# Side-Chain Swaps in a Minibinder Against a Peptidase A2 Domain

The starting design was a 69-residue minibinder with a three-stranded sheet and a helix set against its target, a peptidase A2 domain-containing protein from the Microgenomates group.

Target sequence: MSLTSSRFPYIQVILRVLNNIFKVEALIDTGFDGDVTVPPEMILNGKSPRGYLPWTLASGTKVNAPYFLGKIKIGKFKPFNVLITALGDEPLVGRGVTDKFKVIFDHGRKVVIEL

Starting binder: QRLSYSYEPFVAELMSKEEFEKLAELARKKIKSENKKYFKAKMKDKDGDKYVVFFWFNKNGRLNFAIKE

Structure prediction before any mutation:
């Protein structure tokens, strides 16, 4: 069982969080140790976050970003729980997700996801 | 600058390729003309249920999108 992306280094994911479903092409960021980020403009709607997590950005700037408990679905694989942090400019998937899979970066053209 | 977008299986459940391409073209125009980071479109599916499509230019200048249901 595998998932092959159409664009490098993005993968299509489905996020389920606080009764919303997000269908996004998320950037794989192996430098991000968390699970998932989604831009605040897309996810924040007045609902209370589960909590806040401190992050140090590449610039060195420190932020406390709100997070929510959700689920991620990747291709035909079994969904699993993730923390979804409202942070950044585009949806990201980090090592908290990718470490559960064999991830193949194929010549900068595609990403293949396998167990 | 090359602008691109993709018609994905997620979108095919909600609208035709022609409708998506027209919406993406409008998004490119609105983002540029209004100097916005995101273009947000409120839509209805075939059952009358509301959903939102977000468009933005990524760091490579490519037009990306996300669907919120």
């Amino acid at each position: 069982m595998s998932l092959t992306s159409s664009r490098f280094p993005y993968i299509q994911v489905i996020l389920r969080v606080l009764n919303n479903i997000f269908k996004v092409e998320a950037l794989i960021d192996t430098g991000f140790d968390g699970d998932v980020t989604v831009p605040p403009e897309m996810i924040l709607n007045g609902k209370s976050p589960r909590g806040y997590l401190p992050w140090t950005l590449a610039s060195g700037t420190k932020v406390n970003a709100p997070y929510f408990l959700g689920k991620i679905k990747i291709g035909k694989f079994k969904p699993f729980n993730v923390l979804i942090t409202a942070l950044g400019d585009e949806p990201l998937v980090g090592r908290g997700v990718t470490d559960k899979f064999k991830v193949i970066f194929d010549h900068g053209r595609k990403v293949v996801i396998e167990l | 600058q090359r602008l691109s977008y993709s018609y994905e299986p997620f979108v095919a459940e909600l609208m035709s390729k022609e409708e998506f391409e027209k919406l993406a073209e409008l998004a490119r125009k609105k983002i540029k003309s209004e100097n916005k980071k995101y273009f947000k479109a409120k839509m209805k599916d075939k059952d009358g249920d509301k959903y939102v499509v977000f468009f933005w230019f990524n760091k490579n200048g490519r037009l990306n999108f996300a669907i919120k249901e």

All structures and effects on binding described here were computed, not measured.

The binder's third strand paired with a target strand, Ile67 and Glu69 forming backbone hydrogen bonds with target Lys23 and Ile21. Binder Tyr38, Phe54 and Trp56 gathered around target Met42, while Phe10, on the first helix, rested on target Gln12, Ile14 and Lys23. Salt bridges joined binder Lys37 to target Asp89, and binder Glu13 and Glu69 to target Lys23.

Each variant was made from the best binder so far, called the parent.

## Variant 1: W56Y

With W56Y applied, predicted binding to the target was enhanced. On the binder's second strand, tryptophan had lain against target Met42, Glu90 and Pro91. Tyrosine kept the methionine and proline contacts, while binder Asn64 gained a hydrogen bond to target Glu25 and binder Ala66 reached target Met42. The smaller ring may have let the sheet settle closer. This variant became the parent.

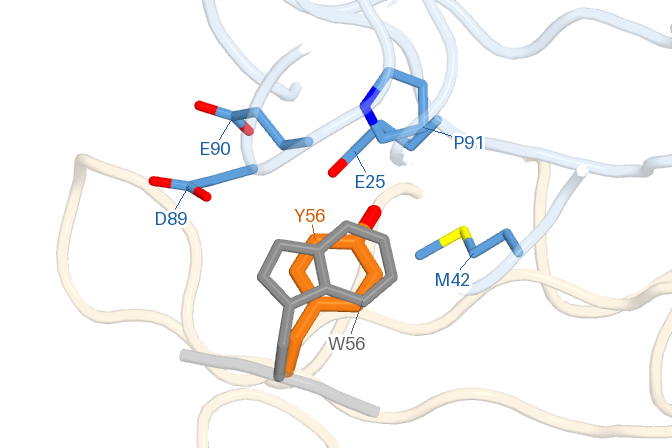
W56Y, with the old side chain in gray, the new one in orange, and target Glu25, Met42, Asp89, Glu90 and Pro91 in blue. Each close-up shows one of several predicted models, with close polar atoms joined by dashes; only those that persist from model to model count as bonds in the text.

## Variant 2: E34Q and K68Q

E34Q and K68Q in the binder greatly weakened modelled binding. Position 34, in the second helix, had no lasting target contact in either form. On the third strand, Gln68 still lay against target Asn20 and Phe22 but lacked the lysine's hydrogen bond to the backbone of target Met42. That loss may have contributed, although neither swap was tested alone. Both were dropped.

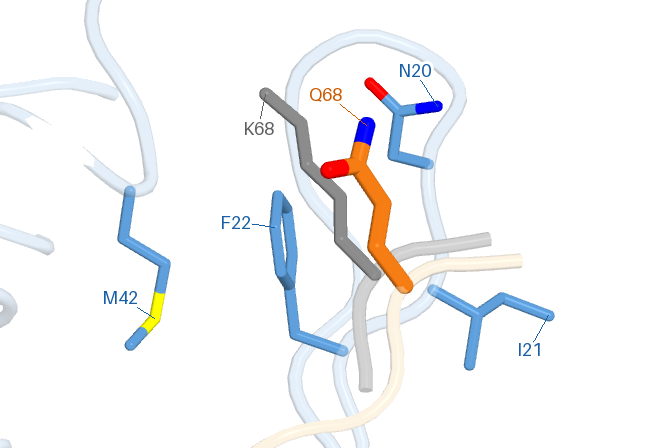
K68Q beside target Asn20, Ile21, Phe22 and Met42.

## Variant 3: S6K and Y7L

In predicted binding, S6K and Y7L made the binder inferior to the parent. In the first helix, Tyr7 had covered target Gln12, Val24 and Glu25, and Ser6 had grazed that glutamine. Neither replacement held a contact. New hydrogen bonds from the binder's third strand to target Arg7 apparently did not compensate, and the parent stayed.

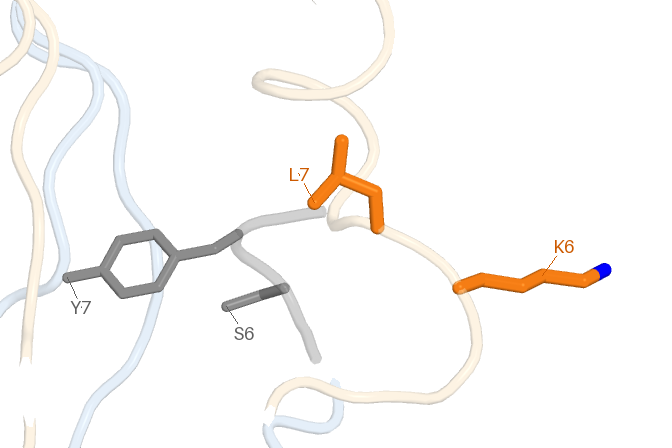
S6K and Y7L, with the old binder superimposed on the new pose and no target residue near enough to draw.

## Variant 4: K37R and E69D

When K37R and E69D were tried, computed binding dropped sharply. The variant could not be placed reliably on the target and was discarded. Both swaps preserved charge, but aspartate is shorter than glutamate and arginine is bulkier than lysine. The parent's salt bridges, from Lys37 to target Asp89 and from Glu69 to target Lys23, may depend on reach and shape as well.

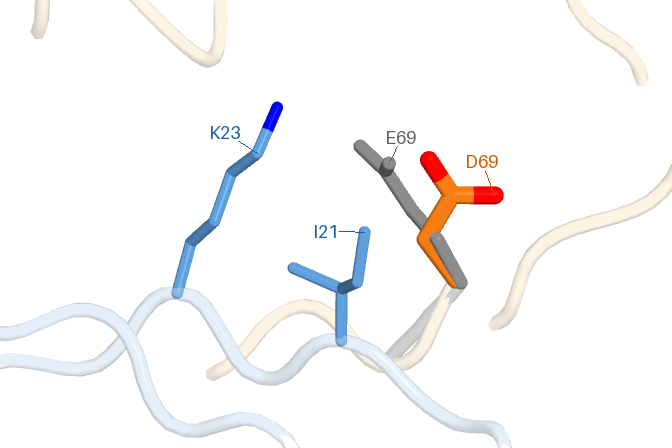
E69D beside target Ile21 and Lys23.

## Variant 5: N58S

With N58S applied, predicted binding was reduced. Asn58, on the binder's second strand, had leaned on target Tyr10, whereas the shorter serine only brushed target Tyr10 and Glu90. Binder Asn64 gained a hydrogen bond to target Arg7 but lost its packing against target Glu25. In this parent, the lost packing seemingly outweighed the gain, and the swap was not kept.

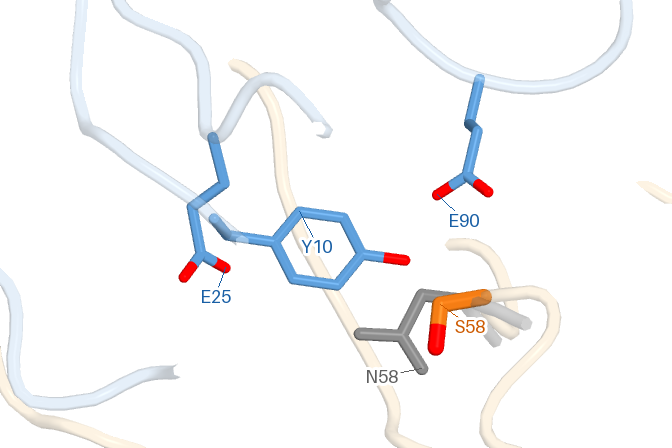
N58S near target Tyr10, Glu25 and Glu90.

## Variant 6: N64R

N64R, in the binder's third strand, severely weakened modelled binding. Asparagine had hydrogen-bonded to target Glu25. Arginine might seem a natural partner for that acid, but the variant had no dependable placement and was rejected. Its long, positive side chain may have been crowded, or repelled by nearby target Arg7.

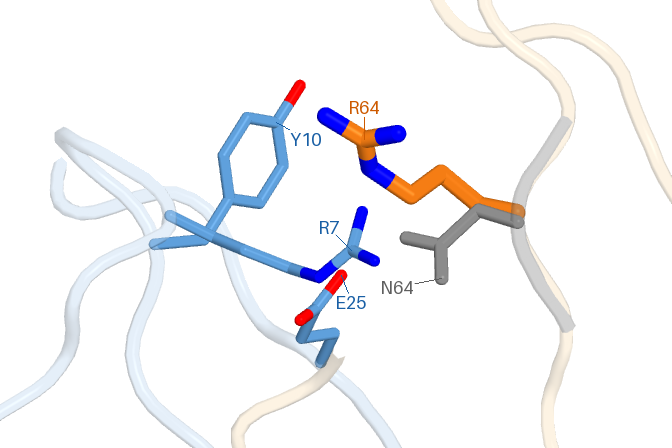
N64R with target Arg7, Tyr10 and Glu25.

## Variant 7: F10Q and Y56N

F10Q and Y56N left the binder behind the parent in expected binding. Phe10 had rested on target Gln12, Ile14 and Lys23, and Tyr56 on target Met42 and Pro91. Neither polar amide maintained a contact, and the binder sat differently. Losing broad aromatic surfaces probably loosened the fit, though the two effects could not be separated. The parent was retained.

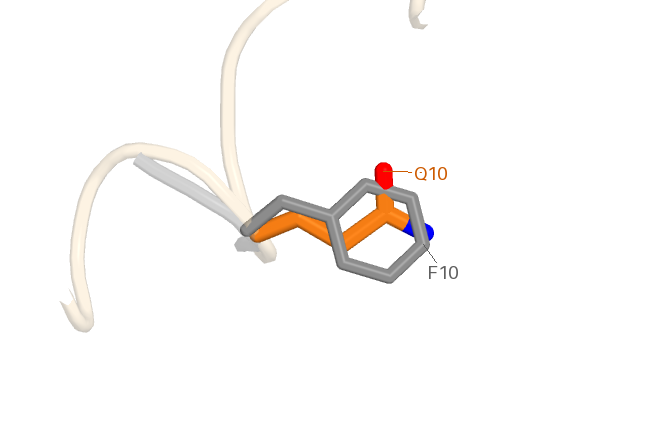
F10Q, with the old binder overlaid on the new pose and no target residue within drawing range.

## Variant 8: Y5T and F10E

When Y5T and F10E were tried, computed binding fell steeply, and the model gave no trustworthy arrangement of the complex. Binder Tyr5 had only skimmed target Thr4 and Ser5, so the more engaged Phe10 seemed the likelier loss. Glutamate could in principle pair with target Lys23, but would poorly replace a ring against target Ile14. Neither swap was kept.

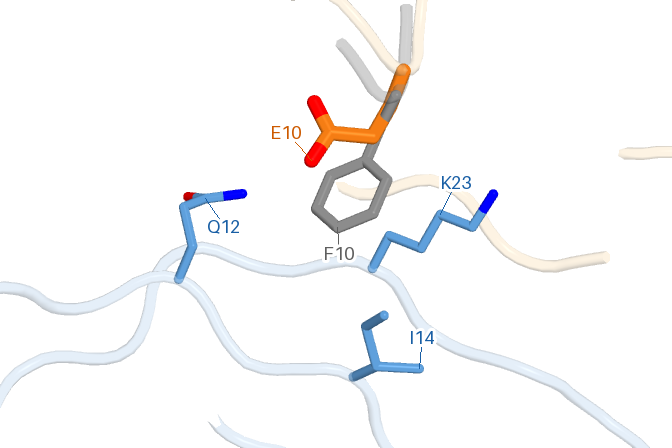
F10E beside target Gln12, Ile14 and Lys23.

## Variant 9: E8A

With E8A applied, predicted binding was diminished, and the parent stood. Neither glutamate nor alanine at this first-helix position touched the target consistently, so the contacts did not explain the result.

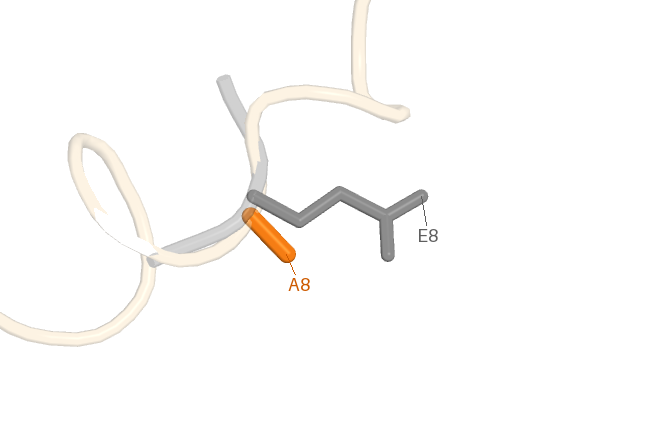
E8A, with no target residue close enough to show.

## Variant 10: Y7E and K59R

Y7E and K59R in the binder strengthened modelled binding. Lys59, in a loop, had touched target Leu27. Arginine kept that contact and engaged target Glu90 through packing, a salt bridge and a backbone hydrogen bond. Binder Glu7 gave up the tyrosine's packing and merely grazed target Gln12. Because arginine's guanidinium group pairs well with a carboxylate, K59R was the more plausible contributor, but it was not isolated. Both swaps were carried forward.

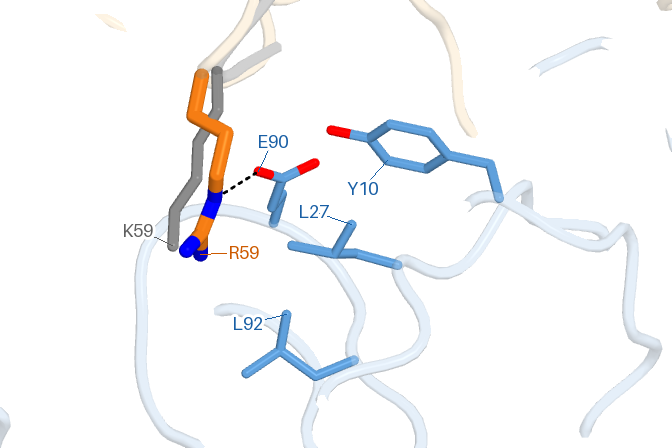
K59R among target Tyr10, Leu27, Glu90 and Leu92.

## Variant 11: Y38E

In predicted binding, Y38E made the binder far inferior to the parent. On the first strand, Tyr38 had covered target Pro39, Glu41 and Met42 and hydrogen-bonded to the backbone of target Asp89. Glutamate touched only Glu41. The swap probably suffered both from removing nonpolar surface and from placing like charges together, and it was dropped.

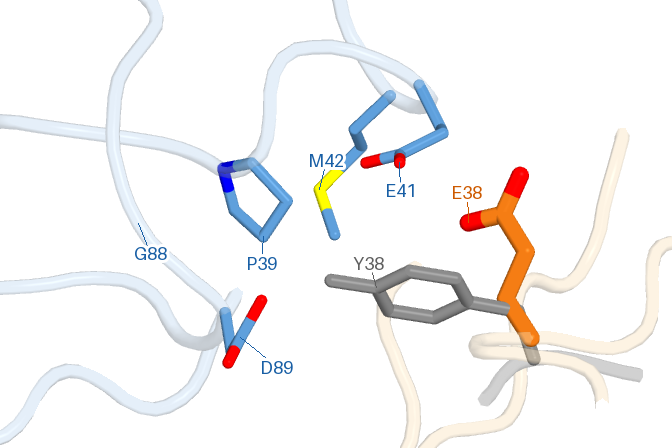
Y38E near target Pro39, Glu41, Met42 and Asp89.

## Variant 12: D45S and Y56W

When D45S and Y56W were tried, computed binding declined sharply. Position 45, on the first strand, had no stable target contact before or after. The restored tryptophan added target Pro91 to its contacts, but binder Arg59 lost packing on target Glu90 and binder Asn64 lost its hydrogen bond to target Glu25. This agreed with the earlier suggestion that the larger ring hindered neighboring contacts, although D45S could have contributed. The parent was unchanged.

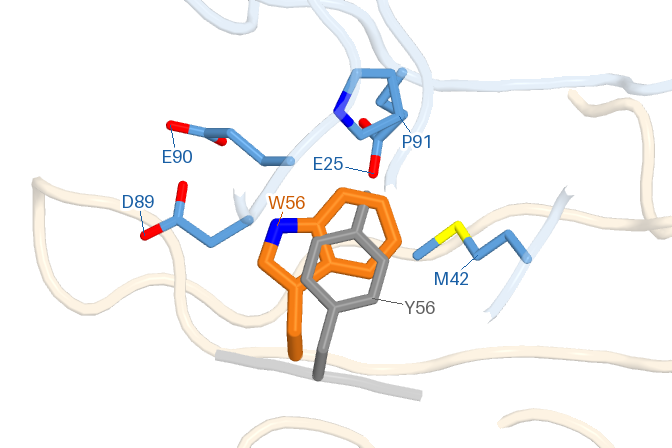
Y56W with target Glu25, Met42, Glu90 and Pro91.

## Variant 13: F10W and I67W

With F10W and I67W applied, predicted binding was greatly reduced. No reliable pose emerged, and both swaps were discarded. Binder Phe10 had lain against target Lys23, and binder Ile67 had paired with that same residue's backbone. A bulky indole at either position may have obstructed the meeting of the strands.

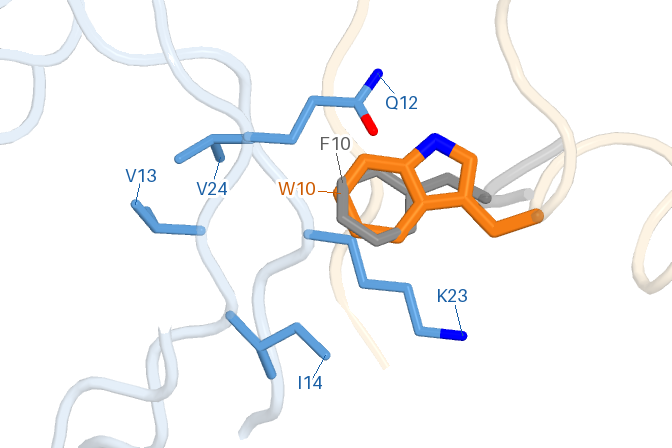
F10W beside target Gln12, Ile14, Lys23 and Val24.

## Variant 14: P9L and Y38I

P9L and Y38I in the binder improved modelled binding. Ile38 lost the tyrosine's hydrogen bond but, unlike glutamate, stayed against both target Glu41 and Met42. Binder Leu9 made no lasting contact, though replacing proline may have regularized the first helix, where Ser6 now met target Gln12. Either swap could have supplied the gain, and both entered the parent. Binder Lys68 also lost its hydrogen bond to target Met42, so that bond was dispensable here.

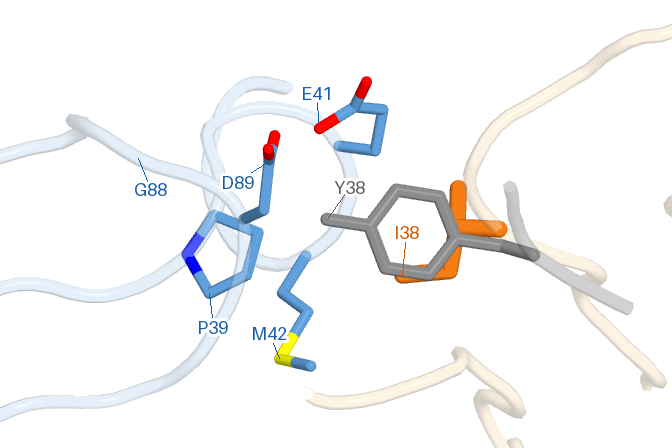
Y38I near target Pro39, Glu41, Met42 and Asp89.

## Variant 15: R62I

R62I left the binder roughly on par with the parent in expected binding. Arg62, on the third strand, had lain against target Arg7 despite their like charges, whereas isoleucine scarcely reached it. Relief of repulsion may have offset the lost packing. The parent kept its arginine.

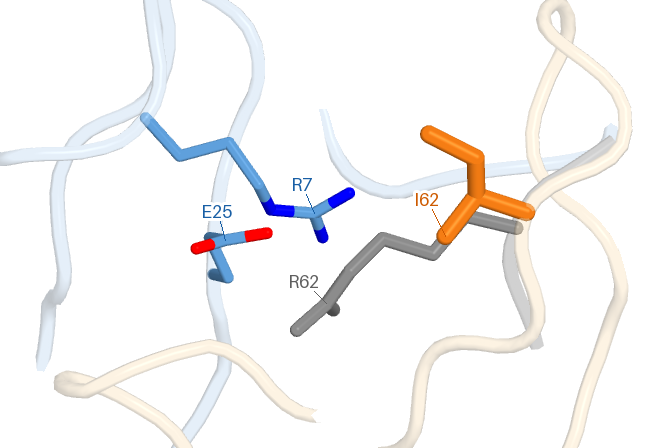
R62I with target Arg7 and Glu25.

## Variant 16: N58S

When N58S was tried on the current parent, computed binding rose substantially. Serine gave up the asparagine's hydrogen bond to target Tyr10 and again only brushed target Tyr10 and Glu90. The gains lay elsewhere: binder Ser4 packed against target Ser6, and the binder's own Ser6 hydrogen-bonded to it.

Since variant 5, the parent had acquired Y7E, K59R, P9L and Y38I. In that setting, a smaller residue at 58 may have allowed a shift that engaged the binder's amino terminus. This variant became the parent.

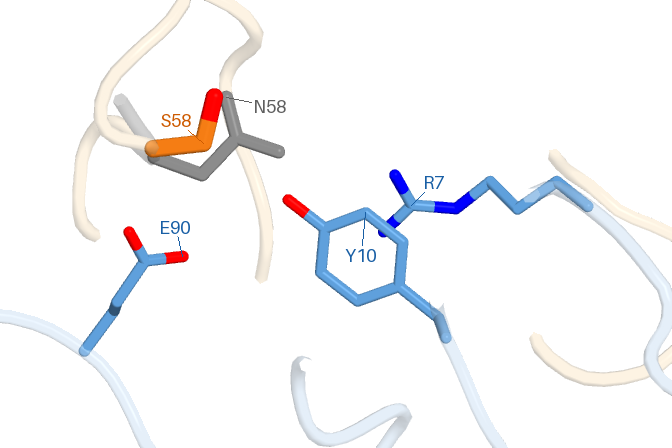
N58S near target Arg7, Tyr10 and Glu90.

## Variant 17: F10L and K37Y

With F10L and K37Y applied, predicted binding was much reduced. Leu10 kept contact with target Lys23 but not target Val24, and Tyr37 could not reproduce the lysine's salt bridge to target Asp89. Either loss may have outweighed a new salt bridge between binder Arg59 and target Asp29. Neither swap was retained.

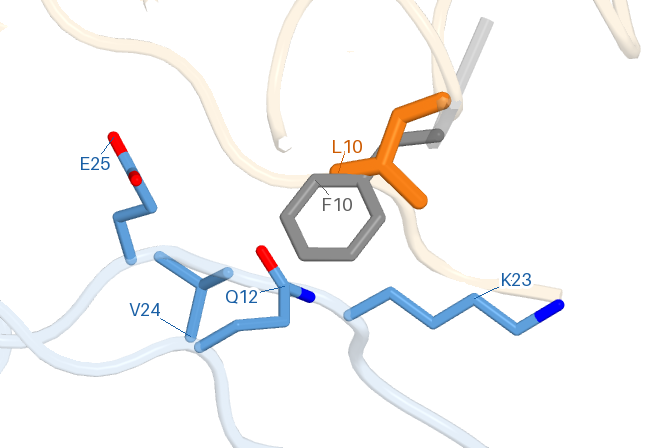
F10L beside target Gln12, Lys23, Val24 and Glu25.

## Variant 18: Y56A

Y56A in the binder greatly weakened modelled binding. Tyrosine had rested on target Glu90 and Pro91, and without it the binder could not be positioned with confidence. A methyl group was presumably too small to reach this target loop. The swap was rejected.

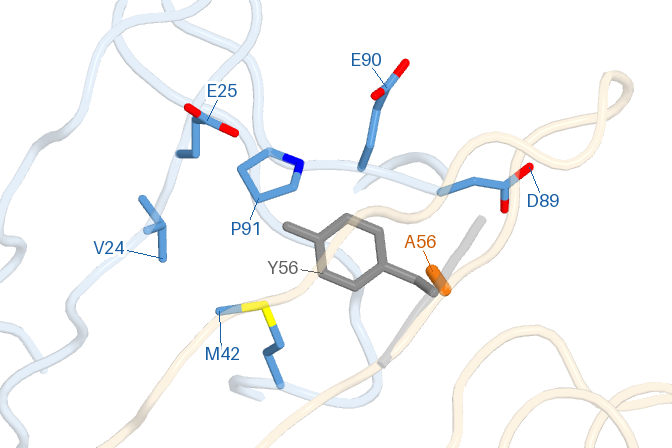
Y56A with target Met42, Asp89, Glu90 and Pro91.

## The resulting design

Variant 16 was the best overall, with a confidently modelled interface and far better predicted binding than the start. It carried Y7E, P9L, Y38I, W56Y, N58S and K59R.

Final binder: QRLSYSEELFVAELMSKEEFEKLAELARKKIKSENKKIFKAKMKDKDGDKYVVFFYFSRNGRLNFAIKE

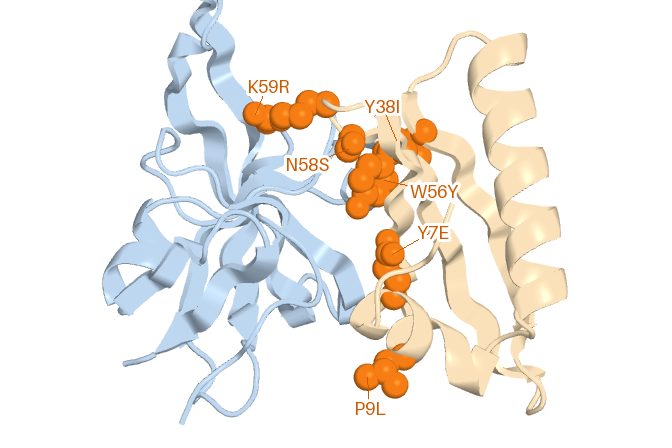
The final complex, with the target in pale blue, the binder in pale orange and the side chains that differ from the start as orange spheres.

## What this target wants from a binder

The predictions favored a binder strand paired with target Ile21 and Lys23, supported by nonpolar side chains of suitable size. Tyrosine at binder position 56, facing target Glu90 and Pro91, outperformed both tryptophan and alanine. Position 38 accepted isoleucine or tyrosine against target Glu41 and Met42. Every variant that replaced binder Phe10 fared worse, although each carried a second swap.

Around this core, the favored designs matched charges: binder Lys37 with target Asp89, binder Arg59 with target Glu90, and binder Glu69 with target Lys23. In the final model, binder Glu7 and Asn64 engaged target Arg7, and the amino-terminal serines met target Ser6.

The predictions argued against an acid at 38 and arginine at 64 and, less directly, against tryptophan at 10 or 67 and changes to the salt bridges at 37 and 69. They favored serine at 58 only after other positions had changed, so a swap is best judged in the design that will carry it.